User: The target is an HdeA/HdeB family protein from Pseudomonadota: MAMLFKAKRVWVVAFVLGLGHATASDVQARECTRLAFSVNDYGIEIPRRDSQRLLDAYIKEWTAERGITNYTVGKKEVSCELFLDFGFFDEHTCRAEAPVCW

The starting design is a nanobody: QLQLQESGPGLVKPSETLSLTCTVSGGSVSSELFNWSWIRQPPGKGLEWIGHIQINKSPKYNPSLENRVTISVDTSKNQFSLKLSSVTAADTAVYYCARSLVGEPGIDYFEYRGQGTLVTVSS

Predicted structure:
């Protein structure tokens, strides 16, 4: 099963250093979380693409379910790990994650 | 806005099949983002994951139950269902349907679940 990483709250205030005009968030206690989506599939390109696409969809649904209409999405990070390698084909698990603040 | 509601008989005789349906509103069972899960809690015990189904994929089951469990989805009614065959008194529990993110561990986190329905197995 693809995993696993549940959102955790991260207070952006501690990490908004020197950006200047990051929209009223630079000195305020904003709520932040990291959302992630993992995909396991053959090769690397399919799970790399799909984890990002499904993370985007998950962010939209996660925020909508909570009534969050004004939010920002930070830099998307993608990491992939080899799951299986039989010499002729392989599988990778790719995990896309991004901070979401509001 | 997302709501999950269990329905089905509250009393089932030993050796018969327990059958429950979860109706989903405010969301879609066809979403590829989520697993649609069944969980139960026997009296005085912790939660036990029964299994889940993802749209267009084979269901996954708790190995201790897998020979007696069937989970299916009906996209036209936006529902998913549980059948547990050959029940005994040990299957008496509160049954919940739940939604989890694809790739999450089965029972570790269920942000959305129904209110639960008690099913008693009794002669």
């Amino acid at each position: 099963m693809a995993m696993l990483f549940k959102a955790k709250r991260v207070w952006v205030v501690a990490f908004v250093l020197g950006l200047g005009h990051a929209t009223a968030s630079d000195v305020q206690a904003r709520e932040c979380t990291r959302l992630a989506f993992s995909v396991n599939d053959y090769g690397i390109e399919i799970p790399r693409r799909d984890s990002q696409r499904l993370l985007d969809a998950y962010i939209k649904e996660w925020t909508a379910e909570r009534g969050i209409t004004n939010y920002t999405v930070g830099k998307k990070e993608v990491s992939c790990e080899l799951f299986l390698d039989f010499g002729f084909f392989d599988e990778h698990t790719c995990r896309a994650e991004a901070p979401v603040c509001w | 806005q997302l709501q999950l509601q269990e329905s089905g008989p509250g009393l089932v005789k030993p050796s018969e099949t327990l059958s429950l349906t979860c109706t989903v509103s405010g969301g879609s069972v066809s979403s590829e983002l989520f697993n649609w899960s069944w969980i139960r809690q026997p009296p005085g015990k912790g939660l036990e994951w029964i299994g889940h189904i993802q749209i267009n994929k084979s269901p996954k089951y708790n190995p201790s139950l897998e020979n007696r469990v069937t989970i299916s989805v009906d996209t036209s009614k936006n529902q998913f269902s549980l059948k547990l065959s050959s029940v005994t008194a040990a299957d008496t529990a509160v049954y919940y349907c739940a939604r989890s993110l694809v790739g999450e561990p089965g029972i570790d986190y269920f942000e959305y679940r129904g209110q639960g329905t008690l099913v008693t197995v009794s002669s």

How does it sit?

Model: It rests against the target's helices and a short strand. In CDR1, Leu33 lies against target Phe37, Leu54, Ala57 and Tyr58, Glu32 forms a salt bridge with target Arg53, and Phe34 leans on target Glu61. In CDR3, Arg99 pairs with target Glu61 and Glu65, while Leu101 and Val102 cover target Phe37.

Numbering is sequential along each chain, not by an antibody scheme. All structures and outcomes here come from computation rather than experiment.

User: What does Lys60→Asp in CDR2 do?

Model: Predicted binding is stronger, and this design becomes the incumbent. Lys60 only grazes target Met1, and aspartate has no stable partner. The binder shifts, but the local contacts don't explain the gain.

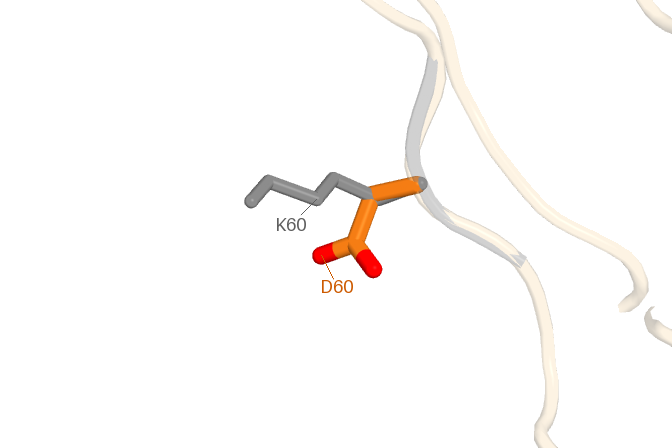
Lys60→Asp, with the old side chain gray and the new orange; target residues, blue in close-ups, are too distant to appear here. Only one of the repeated predictions is pictured each time, with dashes for its possible hydrogen bonds; the description keeps to bonds found in a majority of the models.

User: And Phe110→Val with Tyr112→Trp, in CDR3?

Model: Predicted binding hardly changes, so the incumbent stays. Valine gives up Phe110's contact with target Ala2. Tryptophan loses Tyr112's hydrogen bond to target Glu65 and just brushes Arg66. Binder Glu111 settles against target Tyr58, perhaps compensating.

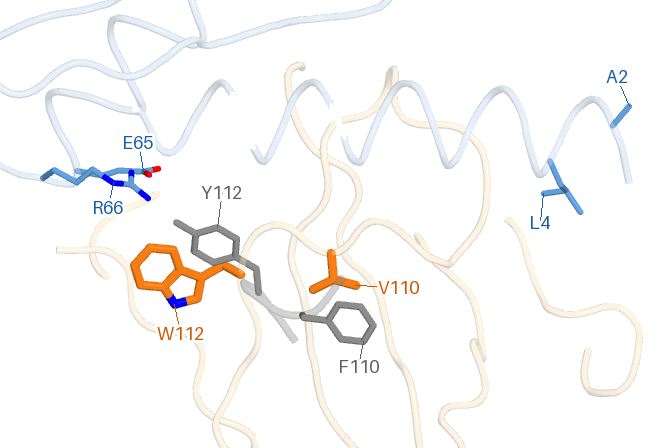
Phe110→Val and Tyr112→Trp, with target Ala2, Leu4, Glu65 and Arg66.

User: What about Gly103→Gln in the same loop?

Model: It weakens predicted binding and is dropped. Glycine lightly touches target Ser38, whereas glutamine skims Ala36, Ser38, Val39 and Arg95. The added side chain may displace the loop, since binder Glu104 loses its hydrogen bond to target Ser38 and its salt bridge with Arg95.

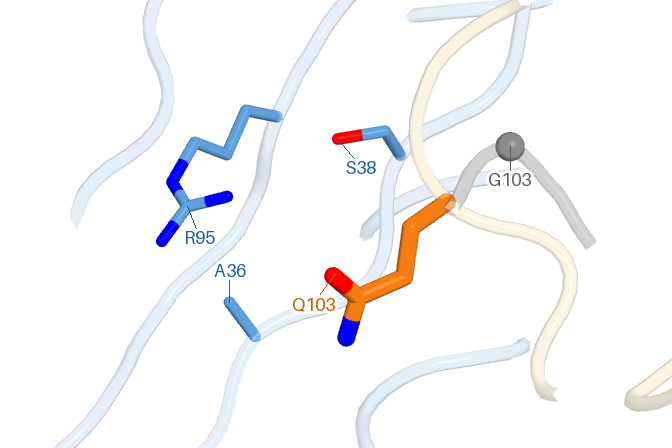
Gly103→Gln, with target Ala36, Ser38 and Arg95.

User: How do Val102→Ile and Glu104→Ile fare together?

Model: This design is predicted to bind more weakly. Ile102 meets target Phe37 more fully than valine does, while Ile104 trades glutamate's polar bonds for packing against target Ser38 and Thr93. New contacts form elsewhere, but binder Phe34 and Tyr112 lose their respective holds on target Glu61 and Glu65. Neither mutation can be blamed alone.

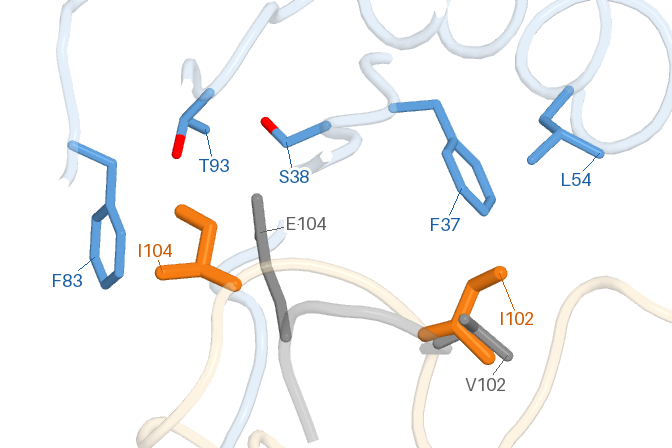
Val102→Ile and Glu104→Ile, with target Phe37, Ser38 and Thr93.

User: And Glu104→Asn by itself?

Model: Predicted binding is weaker than the incumbent's. The shorter, neutral asparagine keeps neither the bond to target Ser38 nor the bridge to Arg95, suggesting that glutamate's reach and charge help in this pose.

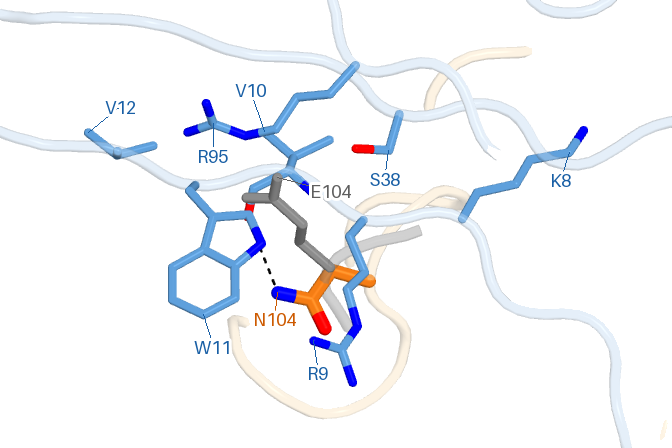
Glu104→Asn, with target residues including Ser38 and Arg95.

User: What about Ile55→Val in CDR2 with Val102→Ala?

Model: The pair strengthens predicted binding and joins Asp60 in the incumbent. Position 55 has no lasting contact either way, and Ala102, like valine, only brushes target Phe37 and Ser38. The pose moves and binder Glu104 loses its bonds to target Ser38 and Arg95, so these appear dispensable here. The contacts don't reveal which mutation helps, or why.

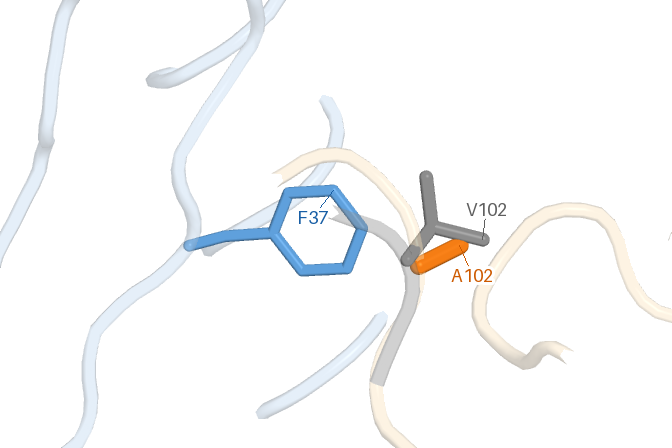
Val102→Ala, with target Phe37.

User: What happens with Phe34→Val in CDR1?

Model: Predicted binding is much weaker. The phenylalanine ring rests against target Tyr58 and Glu61, while valine holds no contact and the nanobody adopts a different pose. Valine is probably too small to brace against this helix.

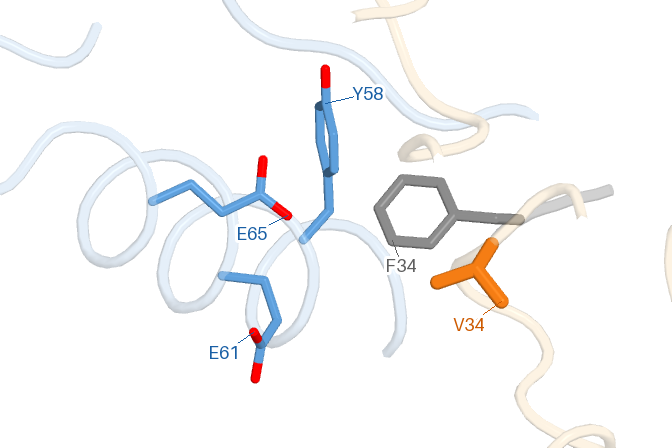
Phe34→Val, with target Tyr58, Glu61 and Glu65.

User: And Gln54→Glu in CDR2 with Gly103→Gln?

Model: Together they give weaker predicted binding. Binder position 54 has no steady partner before or after. The incumbent's Gly103 makes a backbone-to-backbone hydrogen bond with target Asn40, which glutamine loses. That fits the earlier glutamine result, though Glu54 may contribute.

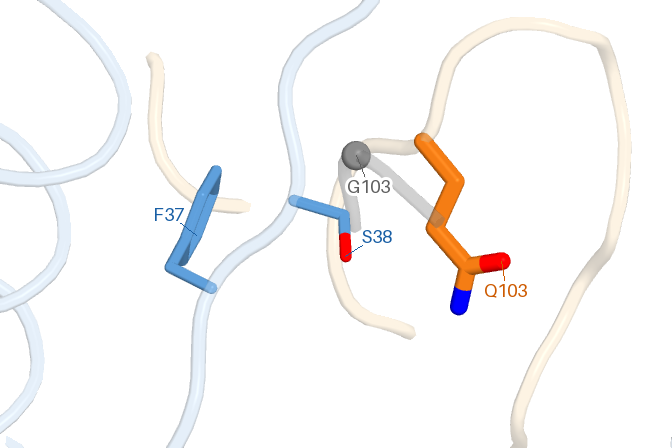
Gly103→Gln, with target Phe37 and Ser38.

User: How does Tyr112→Pro do?

Model: Predicted binding stays level, and the incumbent stands. Tyrosine's light contacts with target Glu65 and Arg66 vanish, and binder Phe34 leaves target Tyr58. Possibly offsetting this, binder Gly103 bonds to the backbone of target Ser38, and Glu104 regains its bridge to target Arg95.

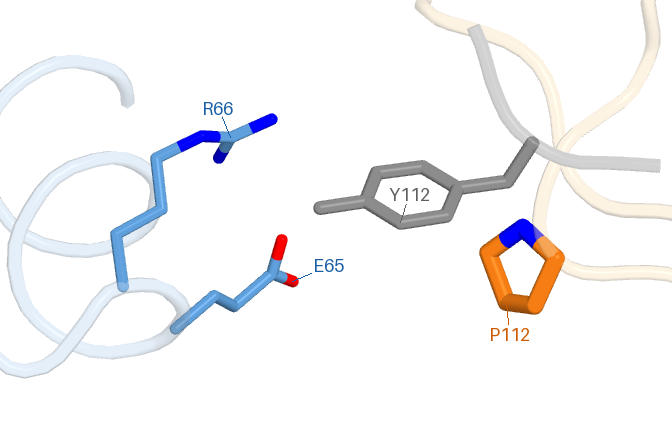
Tyr112→Pro, with target Glu65 and Arg66.

User: What about Gly103→Leu?

Model: Binding is predicted to be far weaker. Glycine's backbone bond to target Asn40 gives way to one from leucine's backbone to target Ser38. That exchange hardly explains so large a loss; the loop may need a shape that glycine adopts more easily.

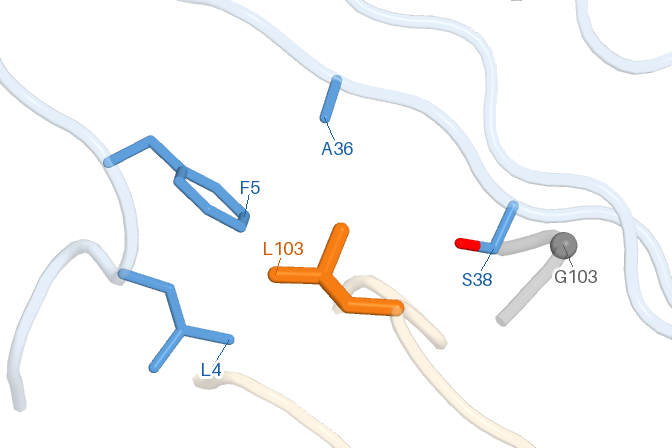
Gly103→Leu, with target Leu4, Phe5, Ala36 and Ser38.

User: And Gly106→Gln, further along CDR3?

Model: Predicted binding is essentially unchanged, so glycine stays. Neither residue engages the target consistently, which may be why a side chain is tolerated here. Binder Phe34 slips off target Tyr58 without evident cost.

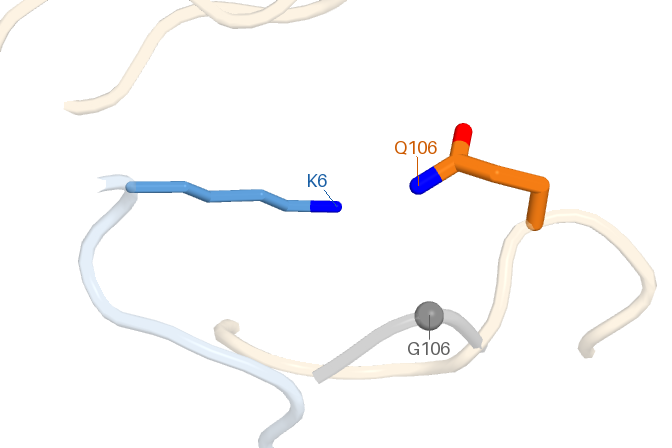
Gly106→Gln, with target Lys6.

User: What does Tyr109→Trp in CDR3 do?

Model: It leaves predicted binding about the same and isn't kept. Neither ring has a stable target contact. Binder Gly103 gains backbone bonding to target Ser38 and Glu104 meets target Ala36, while binder Phe34 parts from target Tyr58.

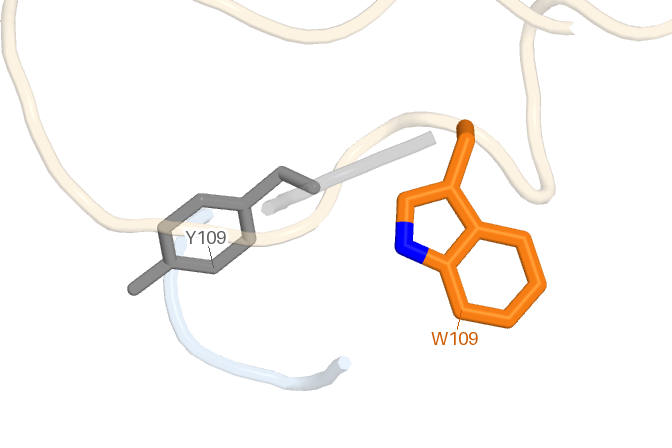
Tyr109→Trp, with no target residue near enough to draw.

User: How about Gly103→Phe?

Model: Predicted binding weakens. The backbone bond to target Asn40 disappears, and phenylalanine merely grazes target Ser38. Polar, aliphatic and aromatic replacements all fare poorly here, suggesting a need for glycine's compactness or flexibility.

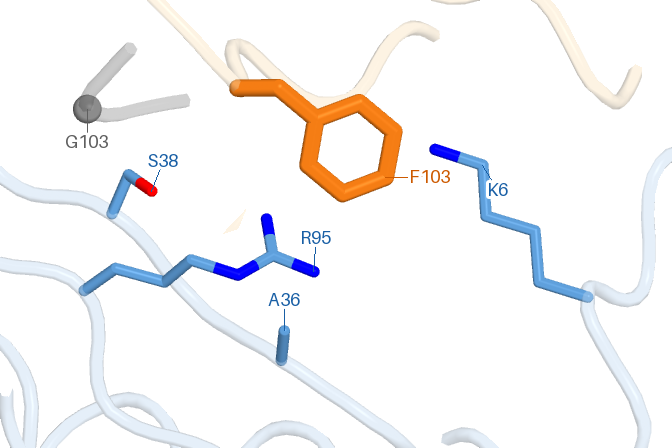
Gly103→Phe, with target Lys6, Ala36, Ser38 and Arg95.

User: And Tyr109→Asp?

Model: Stronger predicted binding makes this design the incumbent. Like tyrosine, aspartate has no steady partner. Binder Gly103 gains a backbone bond to target Ser38 and Phe34 leaves target Tyr58, but both also happen with Trp109, which brings no gain. Longer-range attraction to target Lys8 and Arg9 is conceivable, though no contact establishes it.

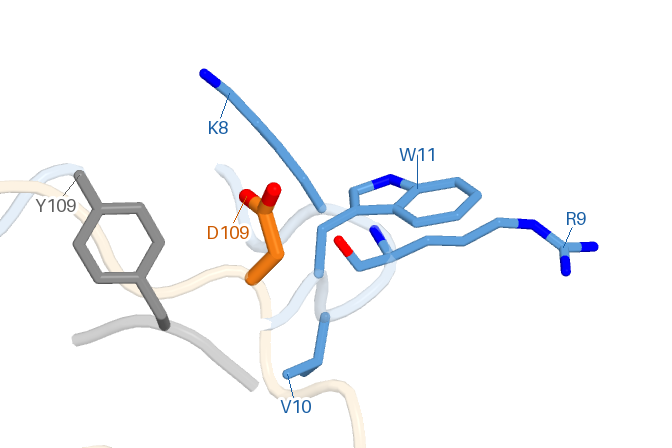
Tyr109→Asp, with target Lys8, Arg9, Val10 and Trp11.

User: What happens with Arg99→Asp in CDR3?

Model: Predicted binding becomes far weaker. Arginine forms a salt bridge with target Glu65, whereas the aspartate design cannot be placed reliably, so its contacts are unknown. A negative charge facing target Glu61 and Glu65 probably turns attraction into repulsion.

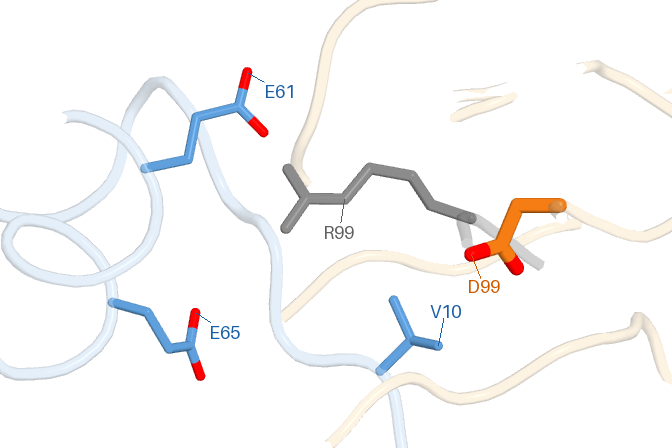
Arg99→Asp, with target Val10, Glu61 and Glu65.

User: And Phe34→Lys?

Model: Much weaker binding is predicted. Lysine replaces the ring's packing against target Glu61 with a salt bridge, but the binder shifts: its Leu101 leaves target Phe37, its Gly103 loses target Ser38, and its Glu111 separates from target Arg66. As with valine, the ring's broad surface seems to be missed, and matching charge doesn't make up for it.

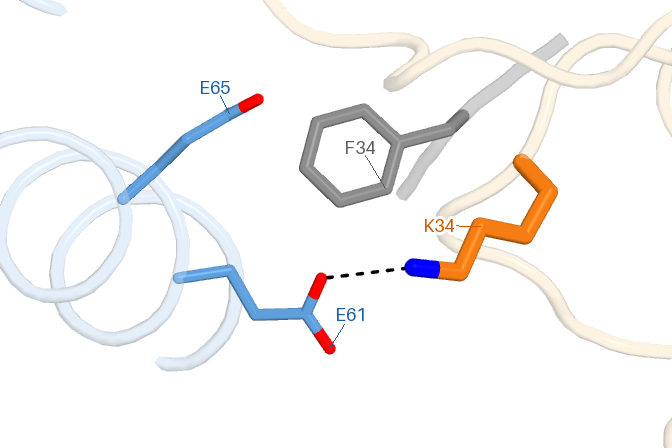
Phe34→Lys, with target Glu61 and Glu65.

User: Which design is best overall?

Model: The incumbent carrying Ile55→Val, Lys60→Asp, Val102→Ala and Tyr109→Asp: QLQLQESGPGLVKPSETLSLTCTVSGGSVSSELFNWSWIRQPPGKGLEWIGHIQVNKSPDYNPSLENRVTISVDTSKNQFSLKLSSVTAADTAVYYCARSLAGEPGIDDFEYRGQGTLVTVSS

Its predicted binding is far stronger than the starting design's, with moderate confidence in the modelled interface. None of these mutations makes a firm target contact, so their benefit may be indirect.

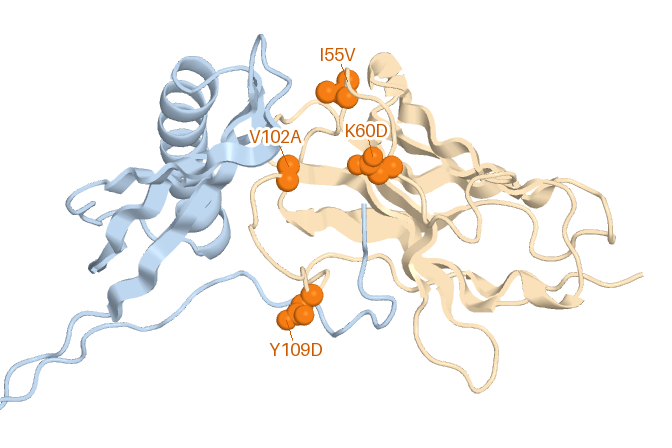
The final complex, with the target pale blue, the binder pale orange and side chains differing from the start as orange spheres.

User: What does this target want from a binder?

Model: The predictions favor a hydrophobic center bordered by complementary charges. Binder Leu33 and Leu101 cover the patch around target Phe37 and Tyr58, while binder Glu32 and Glu111 pair with target Arg53 and Arg66, respectively, though no mutation tests these positions. Binder Tyr112 hydrogen-bonds to target Glu65 but appears replaceable.

The clearest preferences are an aromatic ring at binder position 34 against target Glu61, a positive side chain at 99 facing target Glu65, and glycine at 103 for backbone pairing with target Ser38. Aspartate is favored at binder positions 60 and 109, outside the direct interface. The predictions argue against a small or charged residue at 34, an acid at 99, and bulky side chains at 103.